# A Nanobody Against a DUF4154 Domain Protein: Mutations at the Interface, One at a Time

Target, a DUF4154 domain-containing protein from Simiduia: MKNACRSMLLGVALLSSLASAKPLPAALNSVLLLKLLAFEASVSQQQAVHILVVNDDALADALTKKIGSPIGAGKLAAVYRNRAPDNTKLHAIYINGEREPASLSTYAQSQHAVTVGNNLKQAHHGVALILYDDEGLPGISISMSPSKSLGLSWDPKVLEVSTLIY

Binder, a nanobody, as it stood at the start: QVQLQESGGGLVQAGGSLRLSCAGSGRFSILRIMAWFRQAPGKEREFVSSILLAAGITVYRDSVKGRFTIARDNAANAVYLQMNSLKPEDTAVYYCAAAGNRERGRYWGQGTQVTVSS

Folding the sequences together gives this model.
Amino acid sequence: MKNACRSMLLGVALLSSLASAKPLPAALNSVLLLKLLAFEASVSQQQAVHILVVNDDALADALTKKIGSPIGAGKLAAVYRNRAPDNTKLHAIYINGEREPASLSTYAQSQHAVTVGNNLKQAHHGVALILYDDEGLPGISISMSPSKSLGLSWDPKVLEVSTLIY
Amino acid sequence: QVQLQESGGGLVQAGGSLRLSCAGSGRFSILRIMAWFRQAPGKEREFVSSILLAAGITVYRDSVKGRFTIARDNAANAVYLQMNSLKPEDTAVYYCAAAGNRERGRYWGQGTQVTVSS
Repeated sequence: MKNACRSMLLGVALLSSLASAKPLPAALNSVLLLKLLAFEASVSQQQAVHILVVNDDALADALTKKIGSPIGAGKLAAVYRNRAPDNTKLHAIYINGEREPASLSTYAQSQHAVTVGNNLKQAHHGVALILYDDEGLPGISISMSPSKSLGLSWDPKVLEVSTLIY
Repeated sequence: QVQLQESGGGLVQAGGSLRLSCAGSGRFSILRIMAWFRQAPGKEREFVSSILLAAGITVYRDSVKGRFTIARDNAANAVYLQMNSLKPEDTAVYYCAAAGNRERGRYWGQGTQVTVSS
């Protein structure tokens, strides 16, 4: 007959979102992307960094306004939208969506380009760096298998601030 | 667990400066990112600045870049926001936020009022 007049229900106030993380606003995404790329060894050494943006006009616009901004030893030199000219060396490829097309993954590997996305599901589909809105805060995930396949070398300080996906 | 407490808000004339502090209590070492947000009456909360603690990477909203500086306070479990050349448009409640990785949770302070008079 002992009632639990206990206030043990306070632990039930945990609310977690079941939805996938949201994309970052383009202005914030562009700044964070350029700063994080400087912590990858192949990009940090480039005098002229070329970025392809696939299926994200807002980000392409934001990055285009930042041409000339420093990245490691060099600067953002060019932004391409959806397709780069033939024989163009790319250092990063941004992919808006849940996964990239198979041809885009093969292309990124041939370029040794950093693959960047905005959806955590992409971590298992060849995307090495994922930037997202983590319930109001910048979220950063690095997928280790794509990073290894692309021959990437991340500065340990960036690994420490990132969620690592194996 | 971490609790965040903002301080340093107040009333200041346009062109003036304020320094906000965000002190963390508890397991501050689990934090990887700290940020400042602000919310003016009738507006949505907006990002102001963040710091990725180990990497020292700082990010600013465009409208505050060059006027605001986020930095870690080496003497304490804290970050601060140095706000220079303040404008009436900077008037808002400023919130400190922090995260570890997704599995270690996220934390928000209660806010501090900044009022910039013309």

Residues were numbered sequentially along each chain as shown, not by an antibody scheme.

The site on the target had two characters. Its helices offered a mostly greasy surface: L28, V31, L32, L36 and F39 from one stretch, V158 and V161 from another, with the charged residues K35, K66, K157 and E160 among them. Beside the helices ran a strand and loop segment, D134 to I140, which carried two acids, D134 and E135, and then the hydrophobic L137, P138 and I140.

The nanobody's CDR2 lay over the helices. L52 sat against I140 and V161, A54 against E160, A55 against F39 and K157, I57 against K35 and F39, and V59 against V31, while the backbone of T58 hydrogen-bonded to K35. In CDR1, the side chain of R32 hydrogen-bonded to the backbone of E160. In CDR3, A97 touched L137, and R106 reached the acidic segment. Two framework residues, F37 and F47, added contacts with G136 and L137 and with L28.

Nothing here was tested at the bench: the structures and the effects on binding all came from computation. Each trial was compared with the parent sequence, meaning the best design up to that point.

## Trial 1: A98P

The first mutation replaced a small CDR3 alanine with proline. In the parent sequence, A98 made only faint contact with the target's L137.

A98P was predicted to weaken binding by a large margin, so the parent sequence stayed. P98 had no steady contact with the target. Nearby, R106 lost its salt bridge with E135 and its packing on L137, while R104 gained a salt bridge with D134. Proline is rigid and has no backbone N-H, so it may have disturbed the loop that positions R106.

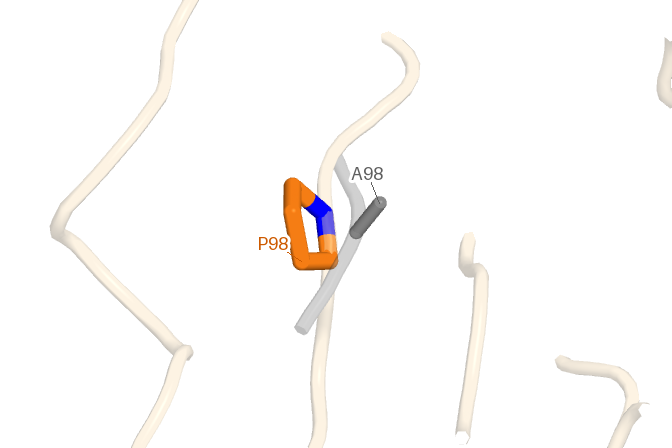
Close-up of A98P, with the old binder laid onto the new pose, the old side chain in gray and the new one in orange; target residues would be blue, but none is close enough to be drawn. Each close-up shows one of several predicted models, with close polar atoms joined by dashes; some don't hold up in repeat predictions, and the text doesn't count them.

## Trial 2: I57L

I57, in CDR2, packed on K35 and F39 of the target. Leucine has the same number of carbons, but its branch point sits one carbon further from the backbone.

By the score, I57L was far inferior, and the parent sequence was kept. L57 still packed on K35 and F39, so the contacts do not explain the drop. The different shape of the side chain is a possible reason, no more than that.

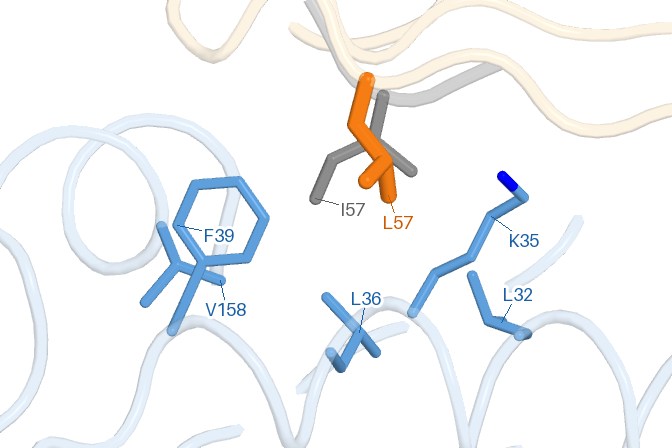
Close-up of I57L, with the target's L32, K35, L36, F39 and V158.

## Trial 3: L53V

L53 was a CDR2 residue at the margin of the interface, with only slight contact with the target's V161. The mutation shortened it to valine.

The score barely moved, and the parent sequence remained in place. V53 made the same slight contact with V161. R106 lost its packing on L137, with no clear cost in the prediction. A side chain that touches so little probably has little to lose.

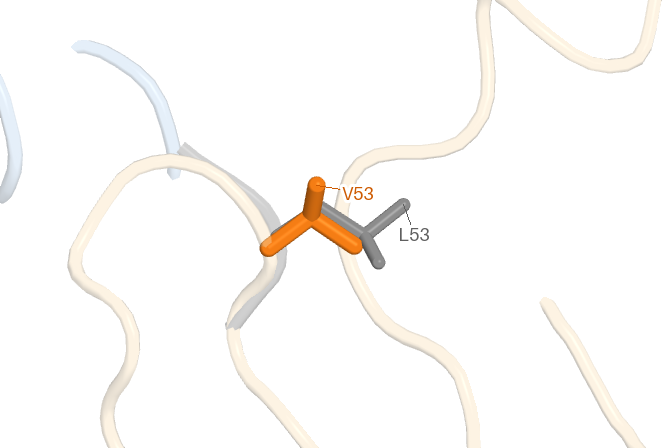
Close-up of L53V; no target residue is close enough to be drawn.

## Trial 4: A54H

A54 packed on the target's E160 from CDR2. Histidine is much larger, and it is polar and aromatic.

This mutation was predicted to weaken binding, and it was not carried forward. H54 still packed on E160, but two contacts disappeared elsewhere: F37 with G136, and A55 with F39. The added bulk may have pushed the neighboring residues slightly out of place.

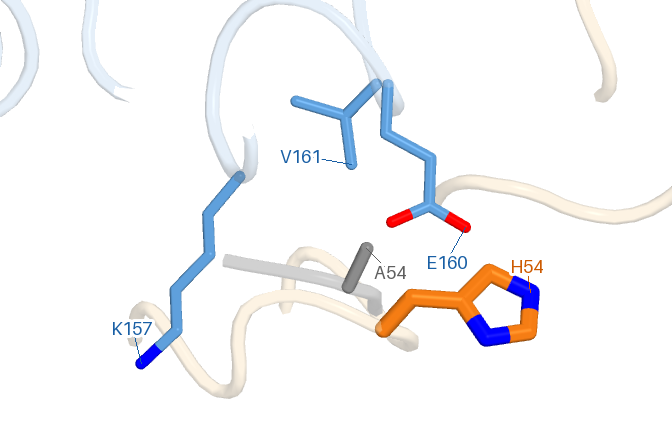
Close-up of A54H, with the target's K157, E160 and V161.

## Trial 5: L52N

L52 filled a greasy spot between I140 and V161 of the target. The mutation put a polar amide there instead.

L52N scored far below the parent sequence, which therefore stood. The model could not place this variant with confidence, so there are no new contacts to interpret. Still, a polar side chain facing two hydrophobic ones is a likely source of trouble.

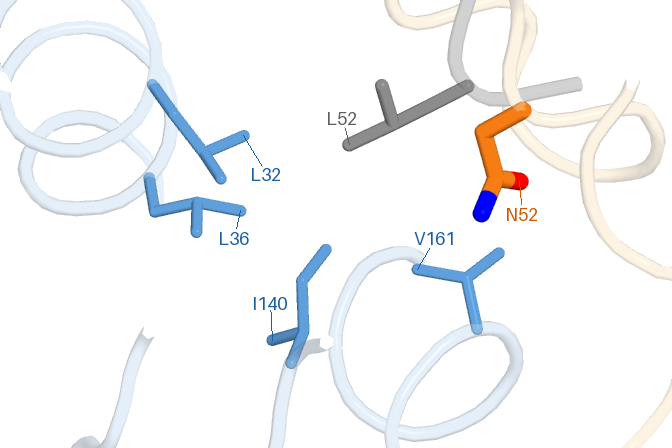
Close-up of L52N, with the target's L32, L36, I140 and V161.

## Trial 6: R32N

R32, in CDR1, packed on E160 and V161, and its side chain hydrogen-bonded to the backbone of E160. Asparagine can also form hydrogen bonds, but it is shorter and uncharged.

The mutation was inferior by the score, and the parent sequence was retained. N32 kept only its packing on V161, and R106 also lost its contact with L137. Asparagine was probably too short to replace what arginine did at E160.

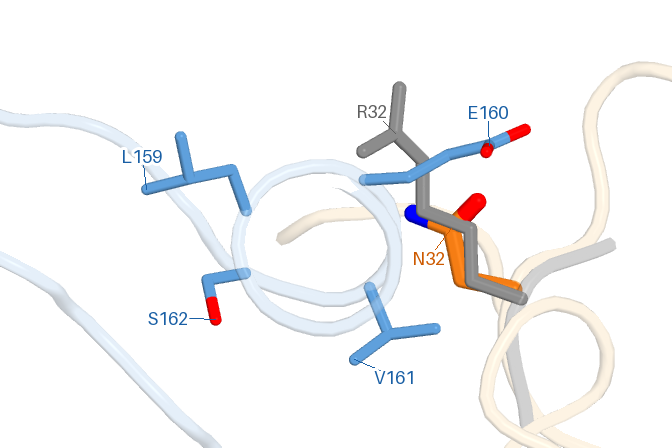
Close-up of R32N, with the target's L159, E160, V161 and S162.

## Trial 7: R102Y

R102, in CDR3, brushed against L120, Y132, D134 and T163 of the target without settling on any of them. Tyrosine exchanged its charge for an aromatic ring.

R102Y was predicted to make no clear difference, so the parent sequence did not change. Y102 had no steady contact with the target. With only loose contacts there beforehand, a neutral result is unsurprising.

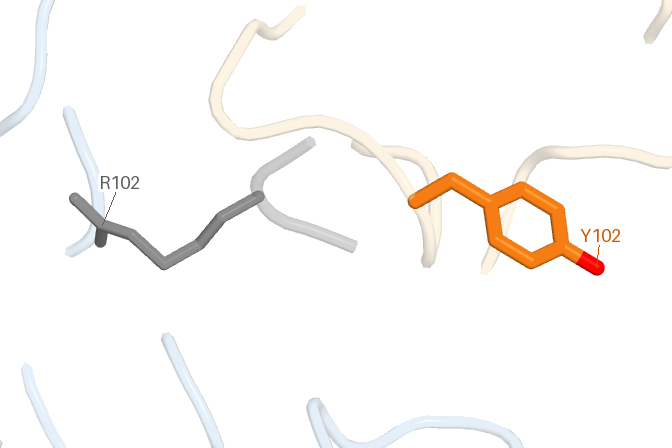
Close-up of R102Y, with the old binder laid onto the new pose; no target residue is close enough to be drawn.

## Trial 8: R102F

The same position was tried with phenylalanine, which has the ring but not tyrosine's hydroxyl. The parent sequence still had R102 with its loose contacts.

Again the prediction was roughly level with the parent sequence, which was left as it was. F102 found no steady partner either. R106 lost its salt bridge with E135 in this model, yet the score did not clearly fall.

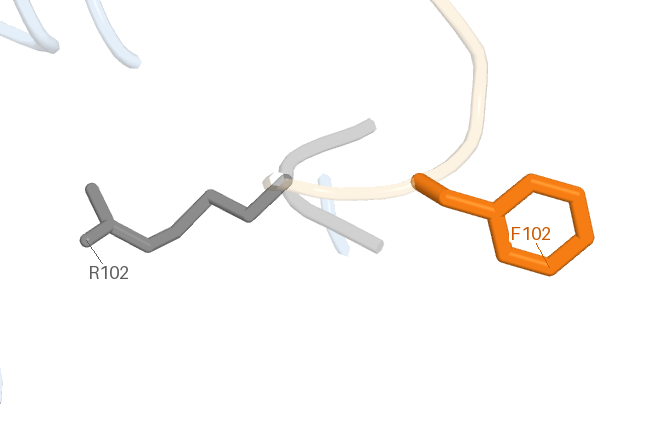
Close-up of R102F, with the old binder laid onto the new pose; no target residue is close enough to be drawn.

## Trial 9: L52V

Here L52, which packed on I140 and V161, became valine: still hydrophobic, but one carbon smaller.

L52V was predicted to weaken binding, and the parent sequence held its place. V52 touched the same two residues. The backbone of R102 gained a hydrogen bond to T163, while F37 lost its contact with G136. The smaller side chain may have filled the greasy spot less completely.

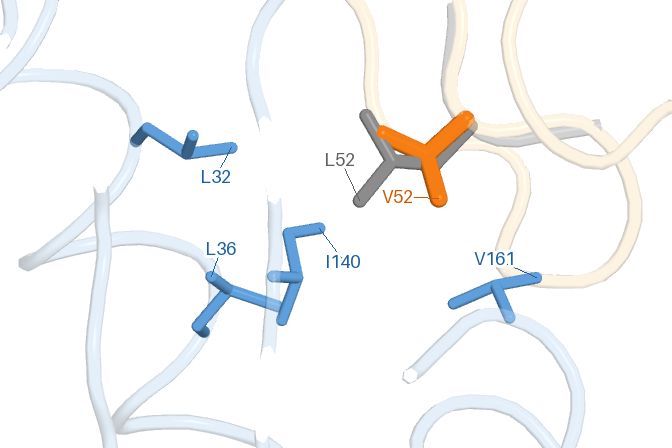
Close-up of L52V, with the target's L32, L36, I140 and V161.

## Trial 10: I57F

I57, packed on K35 and F39, was replaced by the larger, flat phenylalanine.

By the score this was much inferior, and the mutation was dropped. F57 kept F39 but lost K35. The bulky ring may simply have fitted poorly in a space that held isoleucine.

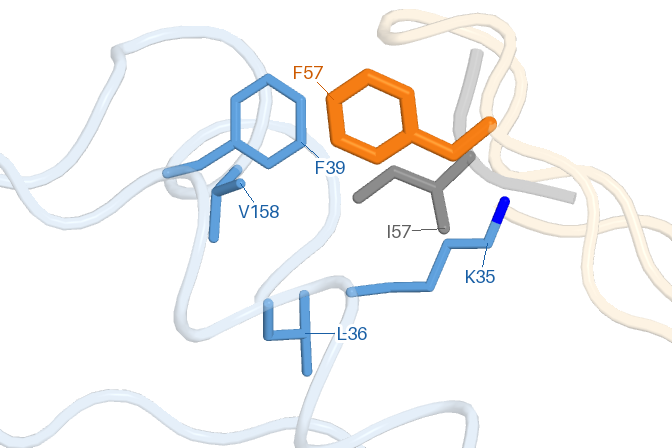
Close-up of I57F, with the target's K35, L36, F39 and V158.

## Trial 11: R106A

R106 was the busiest CDR3 residue. Its side chain hydrogen-bonded to the backbone of D134 and E135, formed a salt bridge with E135, and packed on D134, E135 and L137. Alanine removed nearly all of that side chain.

R106A was predicted to strengthen binding, and it became part of the new parent sequence. A106 only grazed E135 and L137, but the binder shifted its pose. R32 now formed a salt bridge with D134 and hydrogen-bonded to the backbone of P138, and the side chain of N101 hydrogen-bonded to the backbone of E160. Removing the large arginine may have made room for this arrangement.

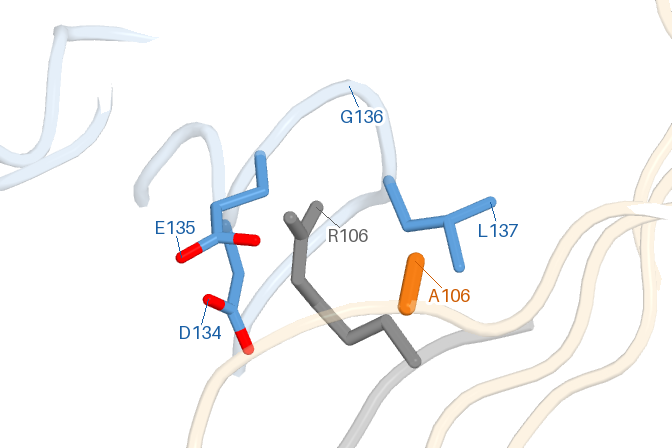
Close-up of R106A, with the target's D134, E135, G136 and L137.

## Trial 12: A55S

With A106 now in the parent sequence, attention moved to A55 in CDR2, which packed on F39 and K157. Serine added a single hydroxyl.

The mutation was predicted to weaken binding substantially, and it was rejected. S55 packed on the same two residues, so the contacts do not account for the size of the drop. A hydroxyl placed against F39 without a clear partner is one possible cost.

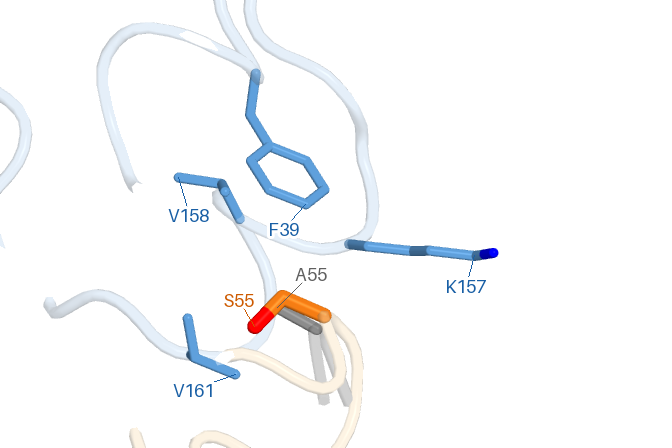
Close-up of A55S, with the target's F39, K157, V158 and V161.

## Trial 13: I57V

I57 still packed on K35 and F39. Valine is one carbon smaller but, like isoleucine, branches right next to the backbone.

I57V came out about even with the parent sequence, which was kept. V57 held both contacts. The shared branching may be why the swap was tolerated.

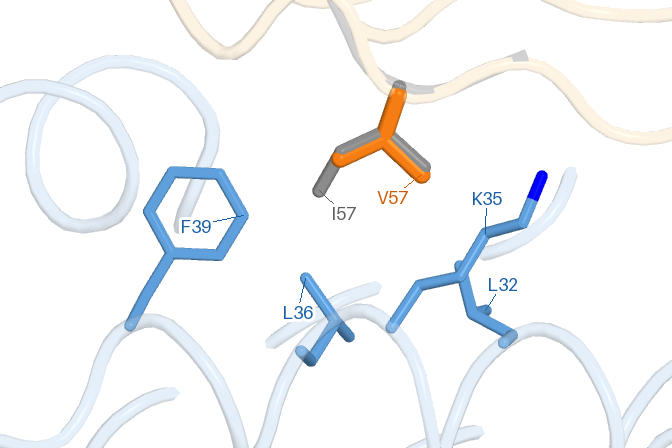
Close-up of I57V, with the target's L32, K35, L36 and F39.

## Trial 14: R32K

In the current parent sequence, R32 formed a salt bridge with D134, hydrogen-bonded to the backbone of P138 and packed on V161. Lysine kept the positive charge on a different end group.

R32K was inferior by the score, and R32 stayed. K32 packed on V161 and hydrogen-bonded to T163, but the links to D134 and P138 were gone, as was N101's hydrogen bond to E160. Charge alone did not seem to be enough; lysine lacks arginine's broad, multi-pronged end group.

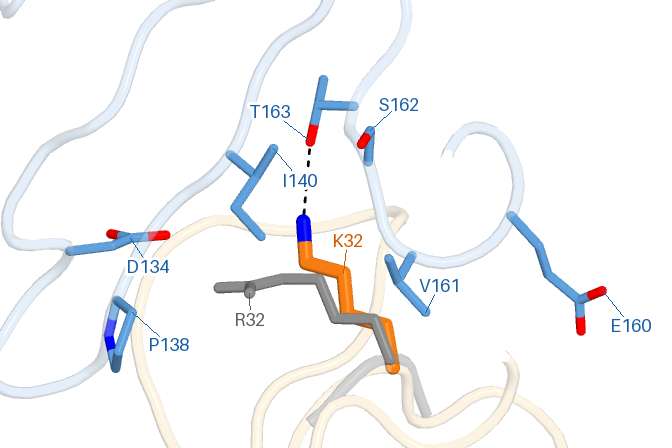
Close-up of R32K, with the target's D134, P138, I140, E160, V161, S162 and T163.

## Trial 15: A54P

A54, packed on E160, was changed to proline, which is modest in size, nonpolar and rigid.

A54P was superior by the score and was carried forward. P54 still packed on E160, and the pose shifted again. I57 added contacts with K157 and V161, and D62 formed a salt bridge with K66. Some contacts were lost: R32 with V161, A55 with F39, and V59 with L28. A stiffer CDR2 may have favored the new pose, though the contacts cannot prove it.

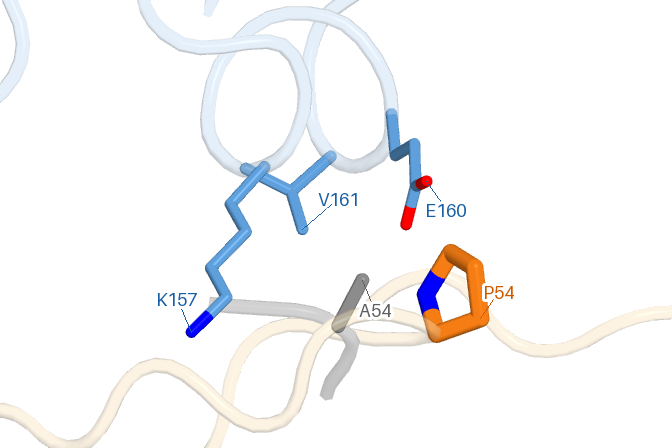
Close-up of A54P, with the target's K157, E160 and V161.

## The best design

The best design overall was the starting nanobody with R106A and A54P, predicted to bind far more strongly than the original: QVQLQESGGGLVQAGGSLRLSCAGSGRFSILRIMAWFRQAPGKEREFVSSILLPAGITVYRDSVKGRFTIARDNAANAVYLQMNSLKPEDTAVYYCAAAGNRERGAYWGQGTQVTVSS

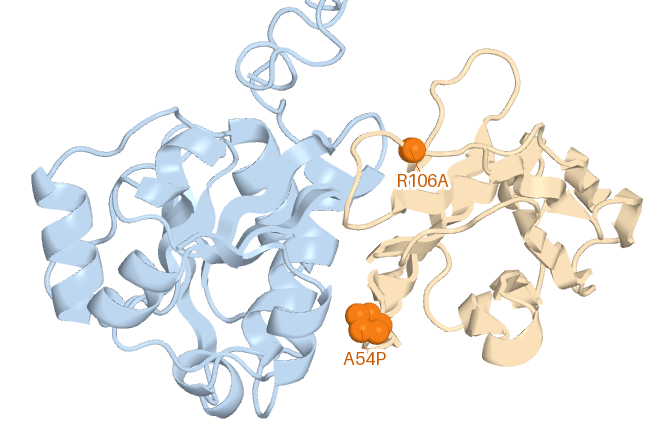
The whole final complex, with the target in pale blue, the binder in pale orange, and the side chains that differ from the start as orange spheres.

## What this target wants from a binder

The predictions favor a greasy, closely fitted CDR2 over the helices. Position 52 wants a full-sized hydrophobic residue: leucine beat valine, and asparagine did far worse. Position 57, which touched K35, F39, K157, V158 and V161 in the final model, favors isoleucine or valine over leucine or phenylalanine, although valine was tried in a later parent sequence than the other two. Position 55 favors alanine, since even serine was costly. At position 54, proline was favored and histidine was not, but they too were tried in different parent sequences.

Beside the helices, the acidic segment favors one well-placed arginine, R32, which reached D134 and the backbone of P138 in the final model. Neither asparagine nor lysine replaced it. A second arginine, at position 106, was not needed despite its many contacts, and alanine was preferred there. That is a useful warning: counting contacts does not reveal what a residue is worth.

Proline is best avoided at position 98, while positions 53 and 102 tolerated the changes tried. F47, V59 and A97 also touched the target, but they were never mutated, so their importance remains open.